# Reading a binder interface on a Pectobacterium phage tail protein

A tryptophan, the only one in the target sequence, sits at one end of a helical surface rich in leucine and valine. The target is a phage tail protein from Pectobacterium, and the binder is an 88-residue miniprotein. All structures and binding effects described here come from computer prediction, not from laboratory measurement.

Target sequence: MNYKNLLQPDNVPVKTTILGHPVFLCRMTAKQLDDYEKAVAAVPDGKDQASEKSRLGIQLILDALRNEDGSTPKPSELPKVDDLLASRSPGDLLEAMVAVQTVSWSTRAEAEKN

Starting binder: MELLIFYIDENGMILKVGKEVKSDLPIIVLDPEDSDKSDVERLFEKYGGKITIVIRVEEEDIEDLFLNVVAPSPIDFIAKVLELLRNR

Structure prediction before any mutation:
Amino acid sequence: MNYKNLLQPDNVPVKTTILGHPVFLCRMTAKQLDDYEKAVAAVPDGKDQASEKSRLGIQLILDALRNEDGSTPKPSELPKVDDLLASRSPGDLLEAMVAVQTVSWSTRAEAEKN
Amino acid sequence: MELLIFYIDENGMILKVGKEVKSDLPIIVLDPEDSDKSDVERLFEKYGGKITIVIRVEEEDIEDLFLNVVAPSPIDFIAKVLELLRNR
Repeated sequence: MNYKNLLQPDNVPVKTTILGHPVFLCRMTAKQLDDYEKAVAAVPDGKDQASEKSRLGIQLILDALRNEDGSTPKPSELPKVDDLLASRSPGDLLEAMVAVQTVSWSTRAEAEKN
Repeated sequence: MELLIFYIDENGMILKVGKEVKSDLPIIVLDPEDSDKSDVERLFEKYGGKITIVIRVEEEDIEDLFLNVVAPSPIDFIAKVLELLRNR
């Protein structure tokens, strides 16, 4: 019995809506969430702290995006972090962050319904 | 003042930030000063995970929620929101 196959997740992308647009998302790994939390905590105090943390949060959202076939979008197909930071309110970003996390909470059967 | 409106059903949880609530599900307002994780757990159990939860929030707190709330479940997410707002 080879338990190394436990490292191979089912990578079926989940169709949902973020920021008013249909997208495909992958589930975030525990490492991605831990790395994000540590990166946010490591941002130095100062006048730029909130914007630097916001860039990290936006990057986490963008890192969840997939093409319908499960491949990673090309960088040219993604919005730039600073453009989203300039165009979206904290409320819009909070809504998107919840949508990204919700995908990680769903079961495979629920994901396939989408 | 804004509302955090958590729409919860069999499809998961959707957050809307706004000033008005429209829901066909039971609507429960939680006060961060009076509500903790166990209260959220009881609401999910009572309503079978089909509920709309509303939390009043100041606009300046929304950025902190975006920056700081990551959780492994809907219940934990809402519990962390309540805790952050209680401790601001």

Each variant is built on the working design, the best binder so far, and compared with it. Mutations are always in the binder, and the residues they touch belong to the target.

## Phenylalanine in place of both Val69 and Ser73

Problem: In a binder loop, Val69 hydrogen-bonds through its backbone to target Gln101, and Ser73 grazes Trp105. Is this variant predicted to weaken or strengthen the association?

Solution: It weakens it greatly. Phe69 lies against target Leu94, Met97, Val98 and Gln101, and its backbone bond shifts to Tyr36. Phe73 only grazes Trp105. Binder Ile62, Val70 and Phe77 lose contacts, suggesting that the added bulk displaces neighbours.

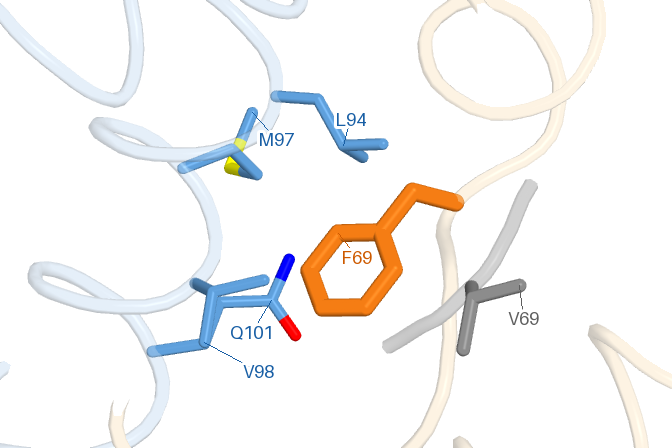
Phenylalanine (orange) in place of Val69 (gray), with target Leu94, Met97, Val98 and Gln101 (blue). Dashes in these pictures mark polar contacts in a single prediction; only those that persist from model to model count as bonds in the text.

## Valine in place of Leu15, glycine in place of Ala71

Problem: Leu15, on the binder's second strand, touches target Leu94, Glu95 and Val98. Ala71's backbone bonds to Gln101 and Trp105. With these mutations, does the modelled hold change?

Solution: Yes, it loses much of its hold. Val15 no longer reaches Glu95, although binder Lys16 gains a salt bridge there. Gly71 keeps both bonds, but binder Val69 loses its own. Glycine's flexibility may loosen the loop.

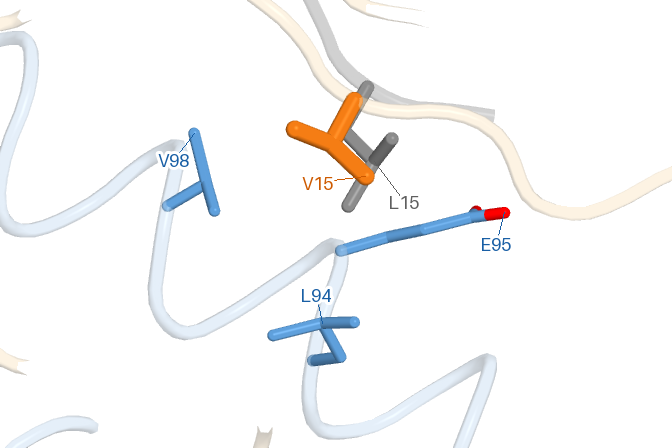
Valine in place of Leu15, with target Leu94, Glu95 and Val98.

## Aspartate in place of Asn11, glutamine in place of Leu67

Problem: Asn11 has no steady contact. Leu67, on the binder's second helix, rests on target Lys53 and Ser54, its backbone bonded to Tyr36. Is the target predicted to be bound more firmly?

Solution: Yes, more firmly, and this becomes the working design. Gln67 keeps the Tyr36 bond and adds hydrogen bonds to Ser54 and the Ala50 backbone, while binder Phe66 gains Ile58 and Ile61. Asp11 merely brushes Thr102. An amide plausibly suits this polar patch, though neither mutation is tested alone.

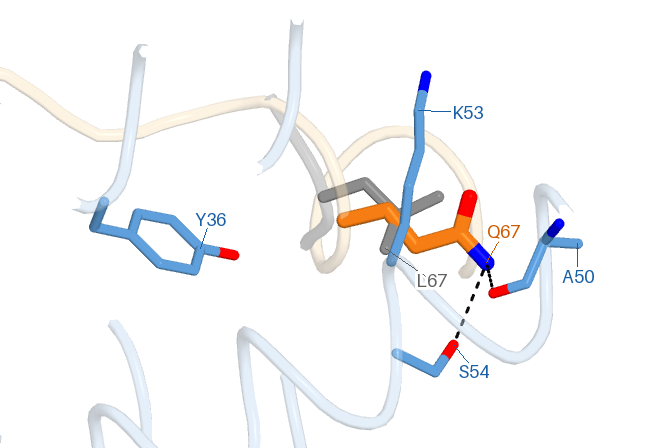
Glutamine in place of Leu67, with target Tyr36, Ala50, Lys53 and Ser54.

## Tryptophan in place of Phe66, histidine in place of Gln67, aspartate in place of Ser73

Problem: Phe66 fills a largely hydrophobic target pocket of Ser54, Gly57, Ile58, Ile61, Leu93, Leu94 and Met97. Gln67 bonds to Tyr36, Ala50 and Ser54, and Ser73 skims Trp105. Does the predicted association weaken or strengthen?

Solution: It does neither, so the working design stays. Trp66 trades both isoleucines for Pro90, His67 still bonds to Tyr36 and Ser54, and Asp73 stays marginal. The replacements seem to preserve the essential chemistry.

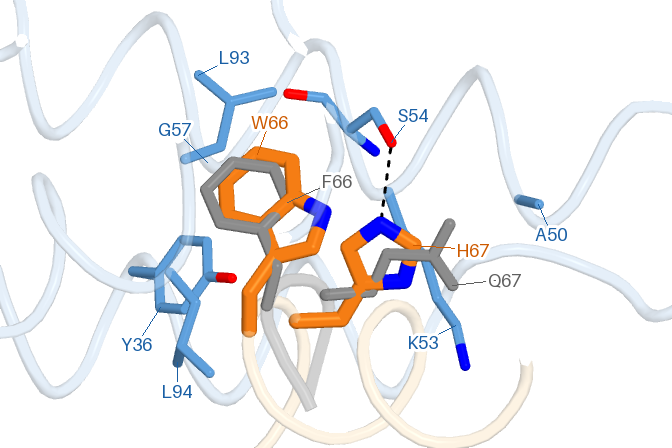
Tryptophan in place of Phe66 and histidine in place of Gln67, with target Tyr36, Ser54, Leu93 and Leu94.

## Aspartate in place of Leu4, proline in place of Asp11, methionine in place of Phe66

Problem: Leu4, on the first strand, brushes target Leu94, Asp11 brushes Thr102, and Phe66 occupies the pocket. Does the binder hold on any differently in the prediction?

Solution: Yes, it holds far less well. Asp4 has no steady contact, Pro11 grazes Glu110, and Met66 misses Gly57 and both isoleucines. Binder Met13 and Leu15 also lose contacts. An underfilled pocket and a charge on a formerly hydrophobic strand position could both contribute.

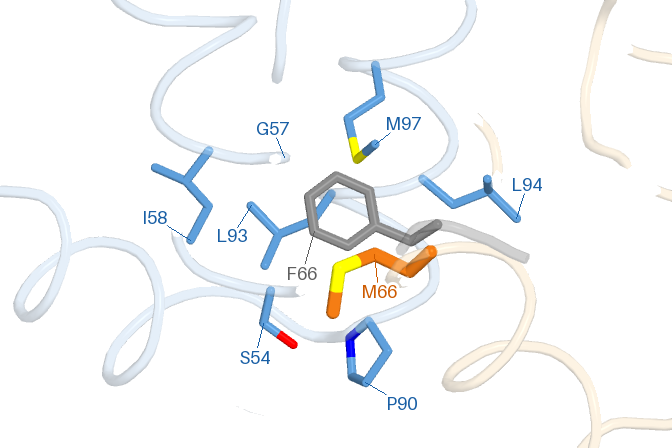
Methionine in place of Phe66, with target Gly57, Ile58, Leu93, Leu94 and Met97.

## Methionine in place of Phe66, leucine in place of Val69

Problem: Phe66 sits in the pocket, and Val69's backbone bonds to target Gln101. Does this pair leave the target more firmly bound in the model?

Solution: No, less firmly. Leu69 keeps its bond, but Met66 touches only Ser54, Pro90 and Leu93, and binder Gln67 loses its hydrogen bonds. A flexible chain may position this helix less well than a ring does.

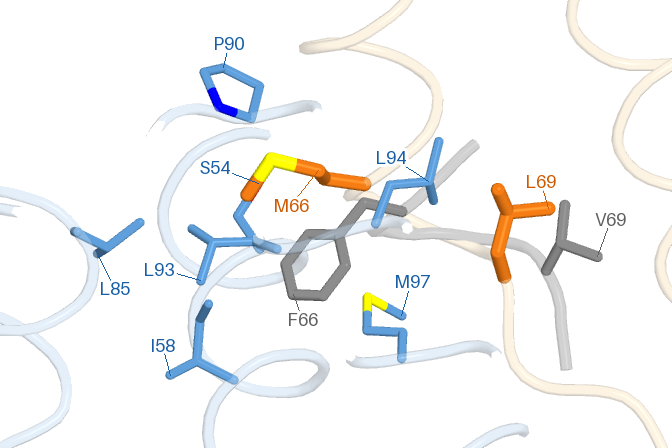
Methionine in place of Phe66 and leucine in place of Val69, with target Ser54, Pro90 and Leu93.

## Glutamine in place of Val70, arginine in place of Pro74

Problem: Val70, in the loop, touches target Tyr36, Glu37 and Gln101. Pro74, on the third helix, rests on Trp105. Is the association expected to weaken or strengthen?

Solution: Neither. Gln70 retains only Tyr36, and Arg74 still lies against Trp105, probably through its hydrocarbon stem. Binder Lys80 loses its salt bridge to target Glu37, which apparently is dispensable.

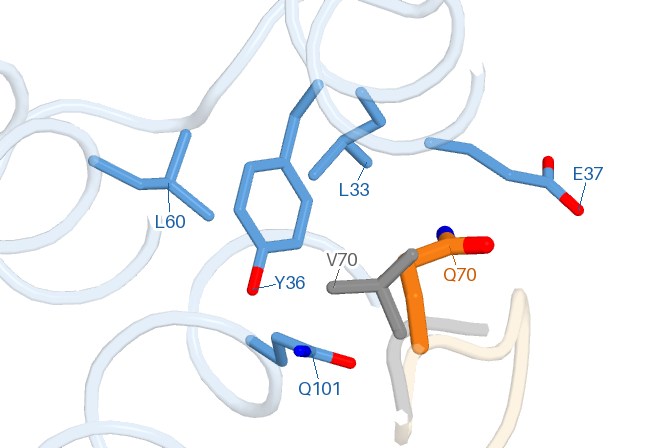
Glutamine in place of Val70, with target Leu33, Tyr36, Glu37 and Gln101.

## Arginine in place of Glu10, serine in place of Asp11

Problem: These loop residues only skim target Glu110 and Thr102, respectively. If we swap them, does the predicted hold change?

Solution: Not really. Ser11 makes a backbone bond to Asn114, but Arg10 hardly meets Glu110. Opposite charges probably gain little when so loosely paired.

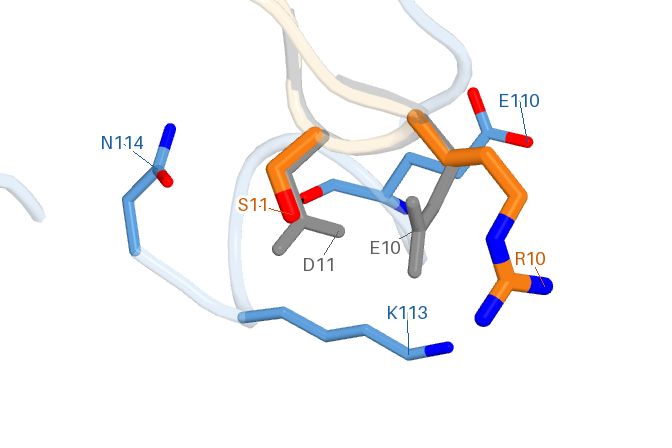
Arginine in place of Glu10 and serine in place of Asp11, with target Glu110, Lys113 and Asn114.

## Aspartate in place of Glu10, glutamate in place of Asp11

Problem: The same residues, near target Glu110 and Thr102, now change length but keep their charge. Is firmer binding predicted?

Solution: No, it is about as firm. Asp10 grazes Glu110 and Glu11 grazes Asn114, consistent with a loop on the fringe of the interface.

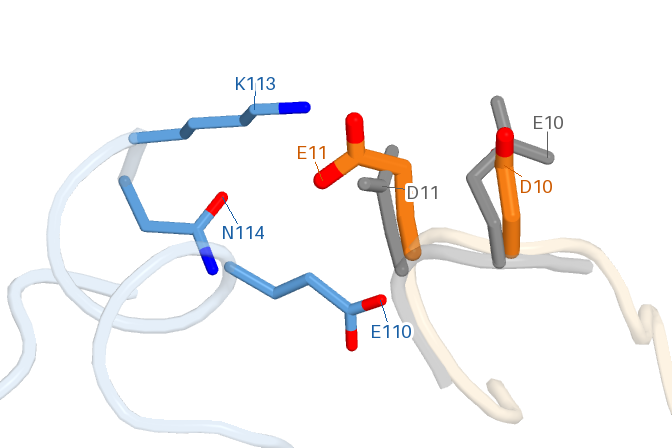
Aspartate in place of Glu10 and glutamate in place of Asp11, with target Glu110, Lys113 and Asn114.

## Valine in place of Leu15, leucine in place of Glu63, tyrosine in place of Phe77

Problem: Leu15 touches target Leu94, Glu95 and Val98. Glu63, on the second helix, touches Pro90, and Phe77, on the third, touches Val98, Gln101 and Trp105. Does the computed association weaken or strengthen?

Solution: It strengthens, making this the working design. All three positions keep their partners, and binder Lys16 gains a salt bridge to Glu95. Leucine may suit the nonpolar Pro90 better than glutamate does, but credit cannot be assigned. Val15's presence here casts suspicion on Gly71 for the earlier loss.

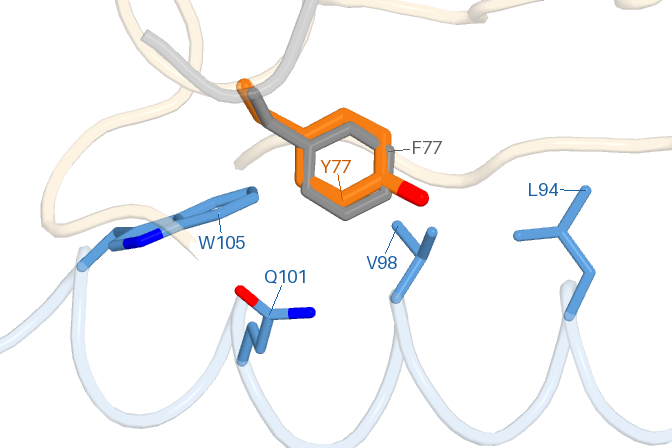
Tyrosine in place of Phe77, with target Leu94, Val98, Gln101 and Trp105.

## Leucine in place of Gln67, alanine in place of Val70, leucine in place of Ala71

Problem: Gln67 bonds to target Tyr36, Ala50 and Ser54. Val70 touches Leu33, Tyr36, Glu37 and Gln101, and Ala71 bonds to Gln101 and Trp105. Does the modelled grip differ?

Solution: Yes, it is far weaker. Leu67 makes no hydrogen bonds and Ala70 reaches only Tyr36. Leu71 keeps its backbone bonds, yet binder Val15 and Tyr77 lose contacts, perhaps because its bulk shifts the fit.

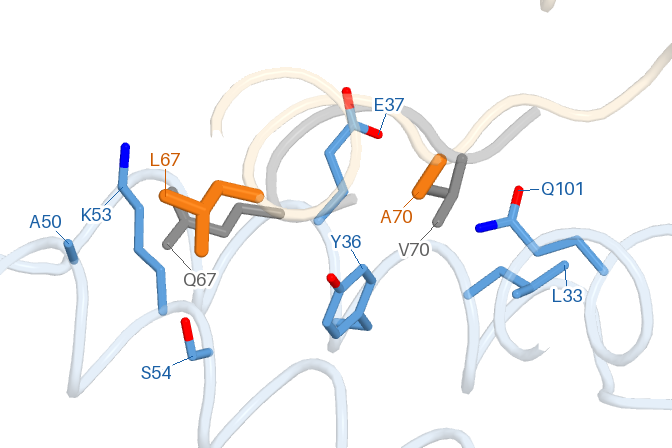
Leucine in place of Gln67 and alanine in place of Val70, with target Leu33, Tyr36, Ala50 and Ser54.

## Aspartate in place of Ser38, serine in place of Glu60

Problem: Neither residue, on the binder's first and second helices, steadily touches the target. Is the target predicted to be held more firmly?

Solution: No, just as firmly. The replacements make no steady contact either, which likely explains the indifference.

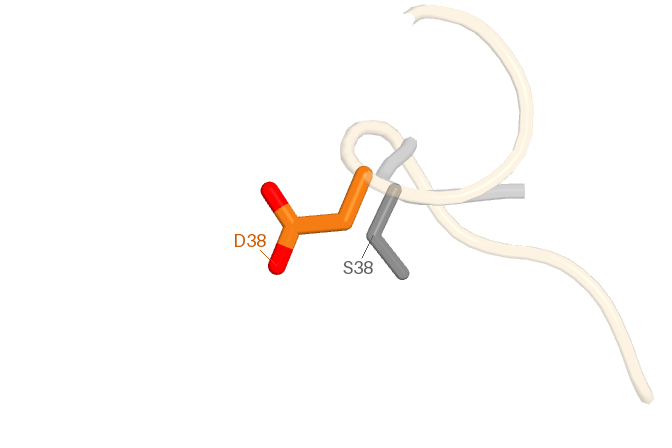
Aspartate in place of Ser38, with no target residue close enough to draw.

## Serine in place of Phe66, aspartate in place of Ser73

Problem: Phe66 spans the target pocket from Ser54 to Met97, while Ser73 skims Trp105. Does the predicted association weaken or strengthen?

Solution: It weakens sharply. Ser66 reaches only Leu93 and Leu94, and Asp73 remains marginal. Since Asp73 appeared earlier in a neutral variant, the emptied pocket is the likelier cause.

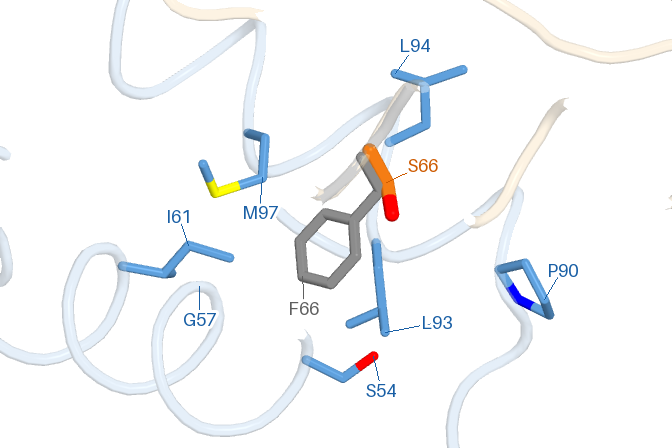
Serine in place of Phe66, with target Ser54, Gly57, Leu93, Leu94 and Met97.

## Leucine in place of Met13, tryptophan in place of Lys16, leucine in place of Ala71

Problem: On the second strand, Met13 touches target Trp105 and bonds through its backbone to Thr102, while Lys16 pairs with Glu95. Ala71 bonds to Gln101 and Trp105. Does the expected hold change?

Solution: Yes, it drops steeply. Leu13 touches Val98 and Trp105 but loses the Thr102 bond, Trp16 cannot form the salt bridge, and Leu71 loses both bonds. Binder Val17's bond to Glu95 also goes, so strand and loop both appear unseated.

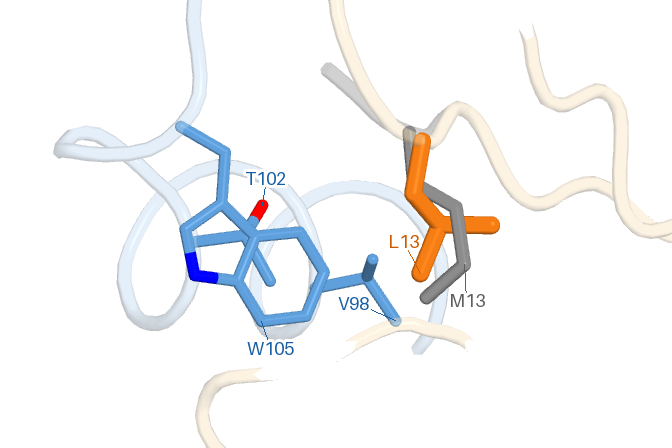
Leucine in place of Met13, with target Val98, Thr102 and Trp105.

## Tyrosine in place of Gln67, isoleucine in place of Pro74

Problem: Gln67 bonds to target Tyr36, Ala50 and Ser54, and Pro74 leans on Trp105. Is binding firmer in the prediction?

Solution: No, about equally firm. Tyr67 keeps the Tyr36 bond and lies across Ala50, Lys53 and Ser54, while Ile74 still meets Trp105. Broad ring contact may compensate for the lost hydrogen bonds.

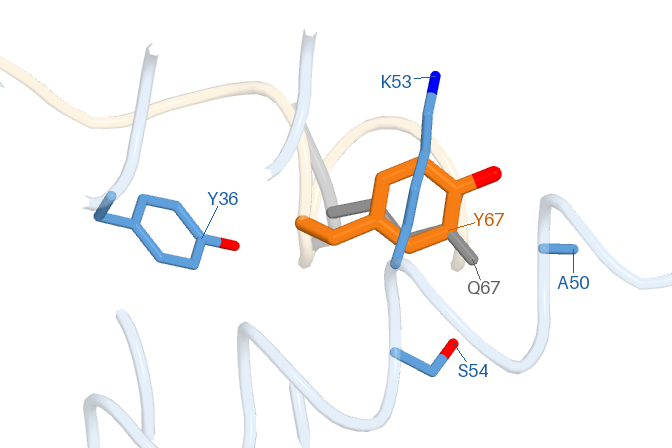
Tyrosine in place of Gln67, with target Tyr36, Ala50, Lys53 and Ser54.

## Tryptophan in place of Phe66, asparagine in place of Ser73

Problem: Phe66 fills the pocket beside target Leu94, and Ser73 brushes Trp105. Does the modelled association weaken or strengthen?

Solution: It weakens. Trp66 keeps the pocket contacts and adds Pro90, and Asn73 stays peripheral, but binder Ile62 and Leu65 lose Leu94. The larger ring may crowd them, though its earlier neutral showing suggests that context matters.

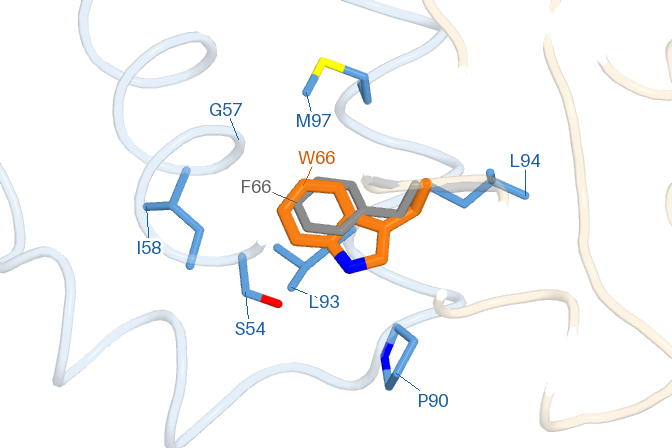
Tryptophan in place of Phe66, with target Ile58, Pro90, Leu93, Leu94 and Met97.

## Threonine in place of Phe66, asparagine in place of Pro74

Problem: Phe66 reaches across the pocket to target Gly57 and Ile58, and Pro74 touches Trp105. With both swapped, does the predicted hold differ?

Solution: Yes, it is much poorer. Asn74 still touches Trp105. Thr66 bonds to the Pro90 backbone but otherwise meets only Leu93 and Leu94. A hydrogen bond seems a poor substitute for filling the pocket.

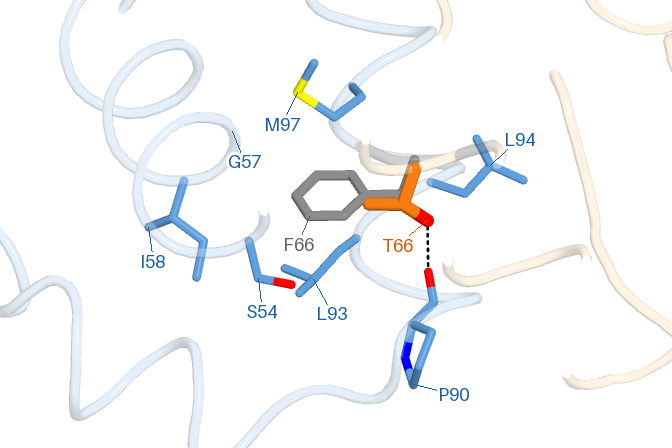
Threonine in place of Phe66, with target Gly57, Ile58, Pro90, Leu93 and Leu94.

## Histidine in place of Gln67, phenylalanine in place of Asn68, lysine in place of Pro74

Problem: Gln67 bonds to target Tyr36, Ala50 and Ser54, neighbouring Asn68 grazes Val40 and Lys53, and Pro74 touches Trp105. Is the target more firmly bound in the model?

Solution: No, less firmly. His67 bonds to Tyr36 and Ser54, Phe68 settles against Val40 and Lys53, and Lys74 meets Trp105. These contacts do not explain the decline, although binder Val15 slips off Leu94 and Glu95.

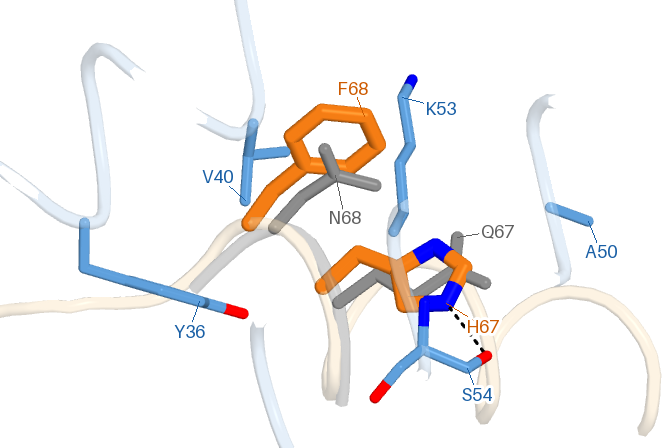
Histidine in place of Gln67 and phenylalanine in place of Asn68, with target Tyr36, Val40, Lys53 and Ser54.

## Valine in place of Leu65, serine in place of Val69

Problem: Leu65, on the second helix, touches target Leu94, while Val69 now only brushes Gln101. Does the predicted association weaken or strengthen?

Solution: It does neither. Val65 retains Leu94, and Ser69 bonds through its backbone to Gln101. Smaller side chains appear sufficient at both positions.

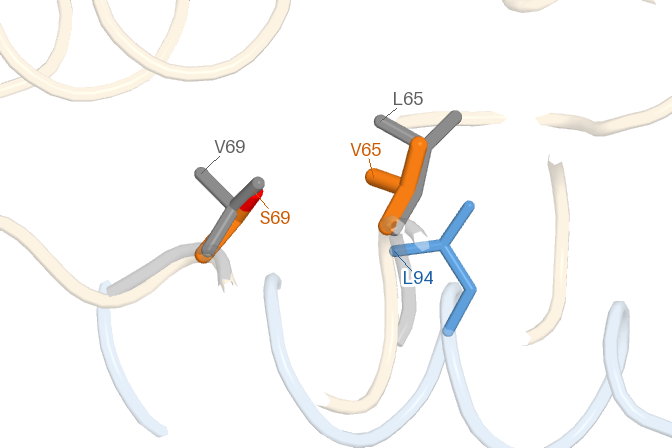
Valine in place of Leu65 and serine in place of Val69, with target Leu94.

## What the target wants from a binder

The best design carries Asp11, Val15, Leu63, Gln67 and Tyr77. It is predicted to bind far better than the starting binder, with a confidently modelled interface.

Final binder: MELLIFYIDEDGMIVKVGKEVKSDLPIIVLDPEDSDKSDVERLFEKYGGKITIVIRVEEEDILDLFQNVVAPSPIDYIAKVLELLRNR

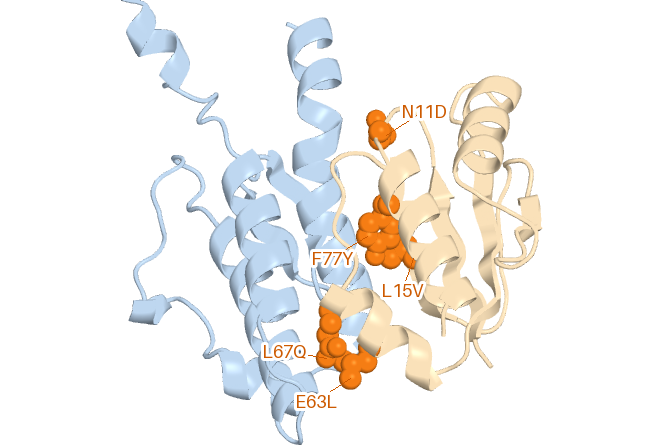
The final complex, with the target pale blue, the binder pale orange and the side chains that differ from the start as orange spheres.

The predictions favor phenylalanine at binder position 66, in the pocket lined by target Ile58, Leu93, Leu94 and Met97, with nonpolar residues at 62, 63 and 65 covering Pro90 and Leu94. At 67 they favor glutamine, bonding to target Ala50 and Ser54, though tyrosine and sometimes histidine are tolerated.

Along the target helix from Leu94 to Trp105, the favored binder offers Met13 and Val15 for hydrophobic contact, Lys16 for Glu95, and an aromatic ring at 77. Its loop keeps a small residue at 69 and alanine at 71, whose backbone bonds to Gln101 and Trp105. Binder positions 10, 11, 38, 60 and 74 look permissive.

The predictions disfavor small polar residues or methionine at 66, and tryptophan there brings no gain. They also disfavor bulk at 69 and glycine or leucine at 71. Because mutations always come in groups, these preferences are inferences, best supported where they recur across variants.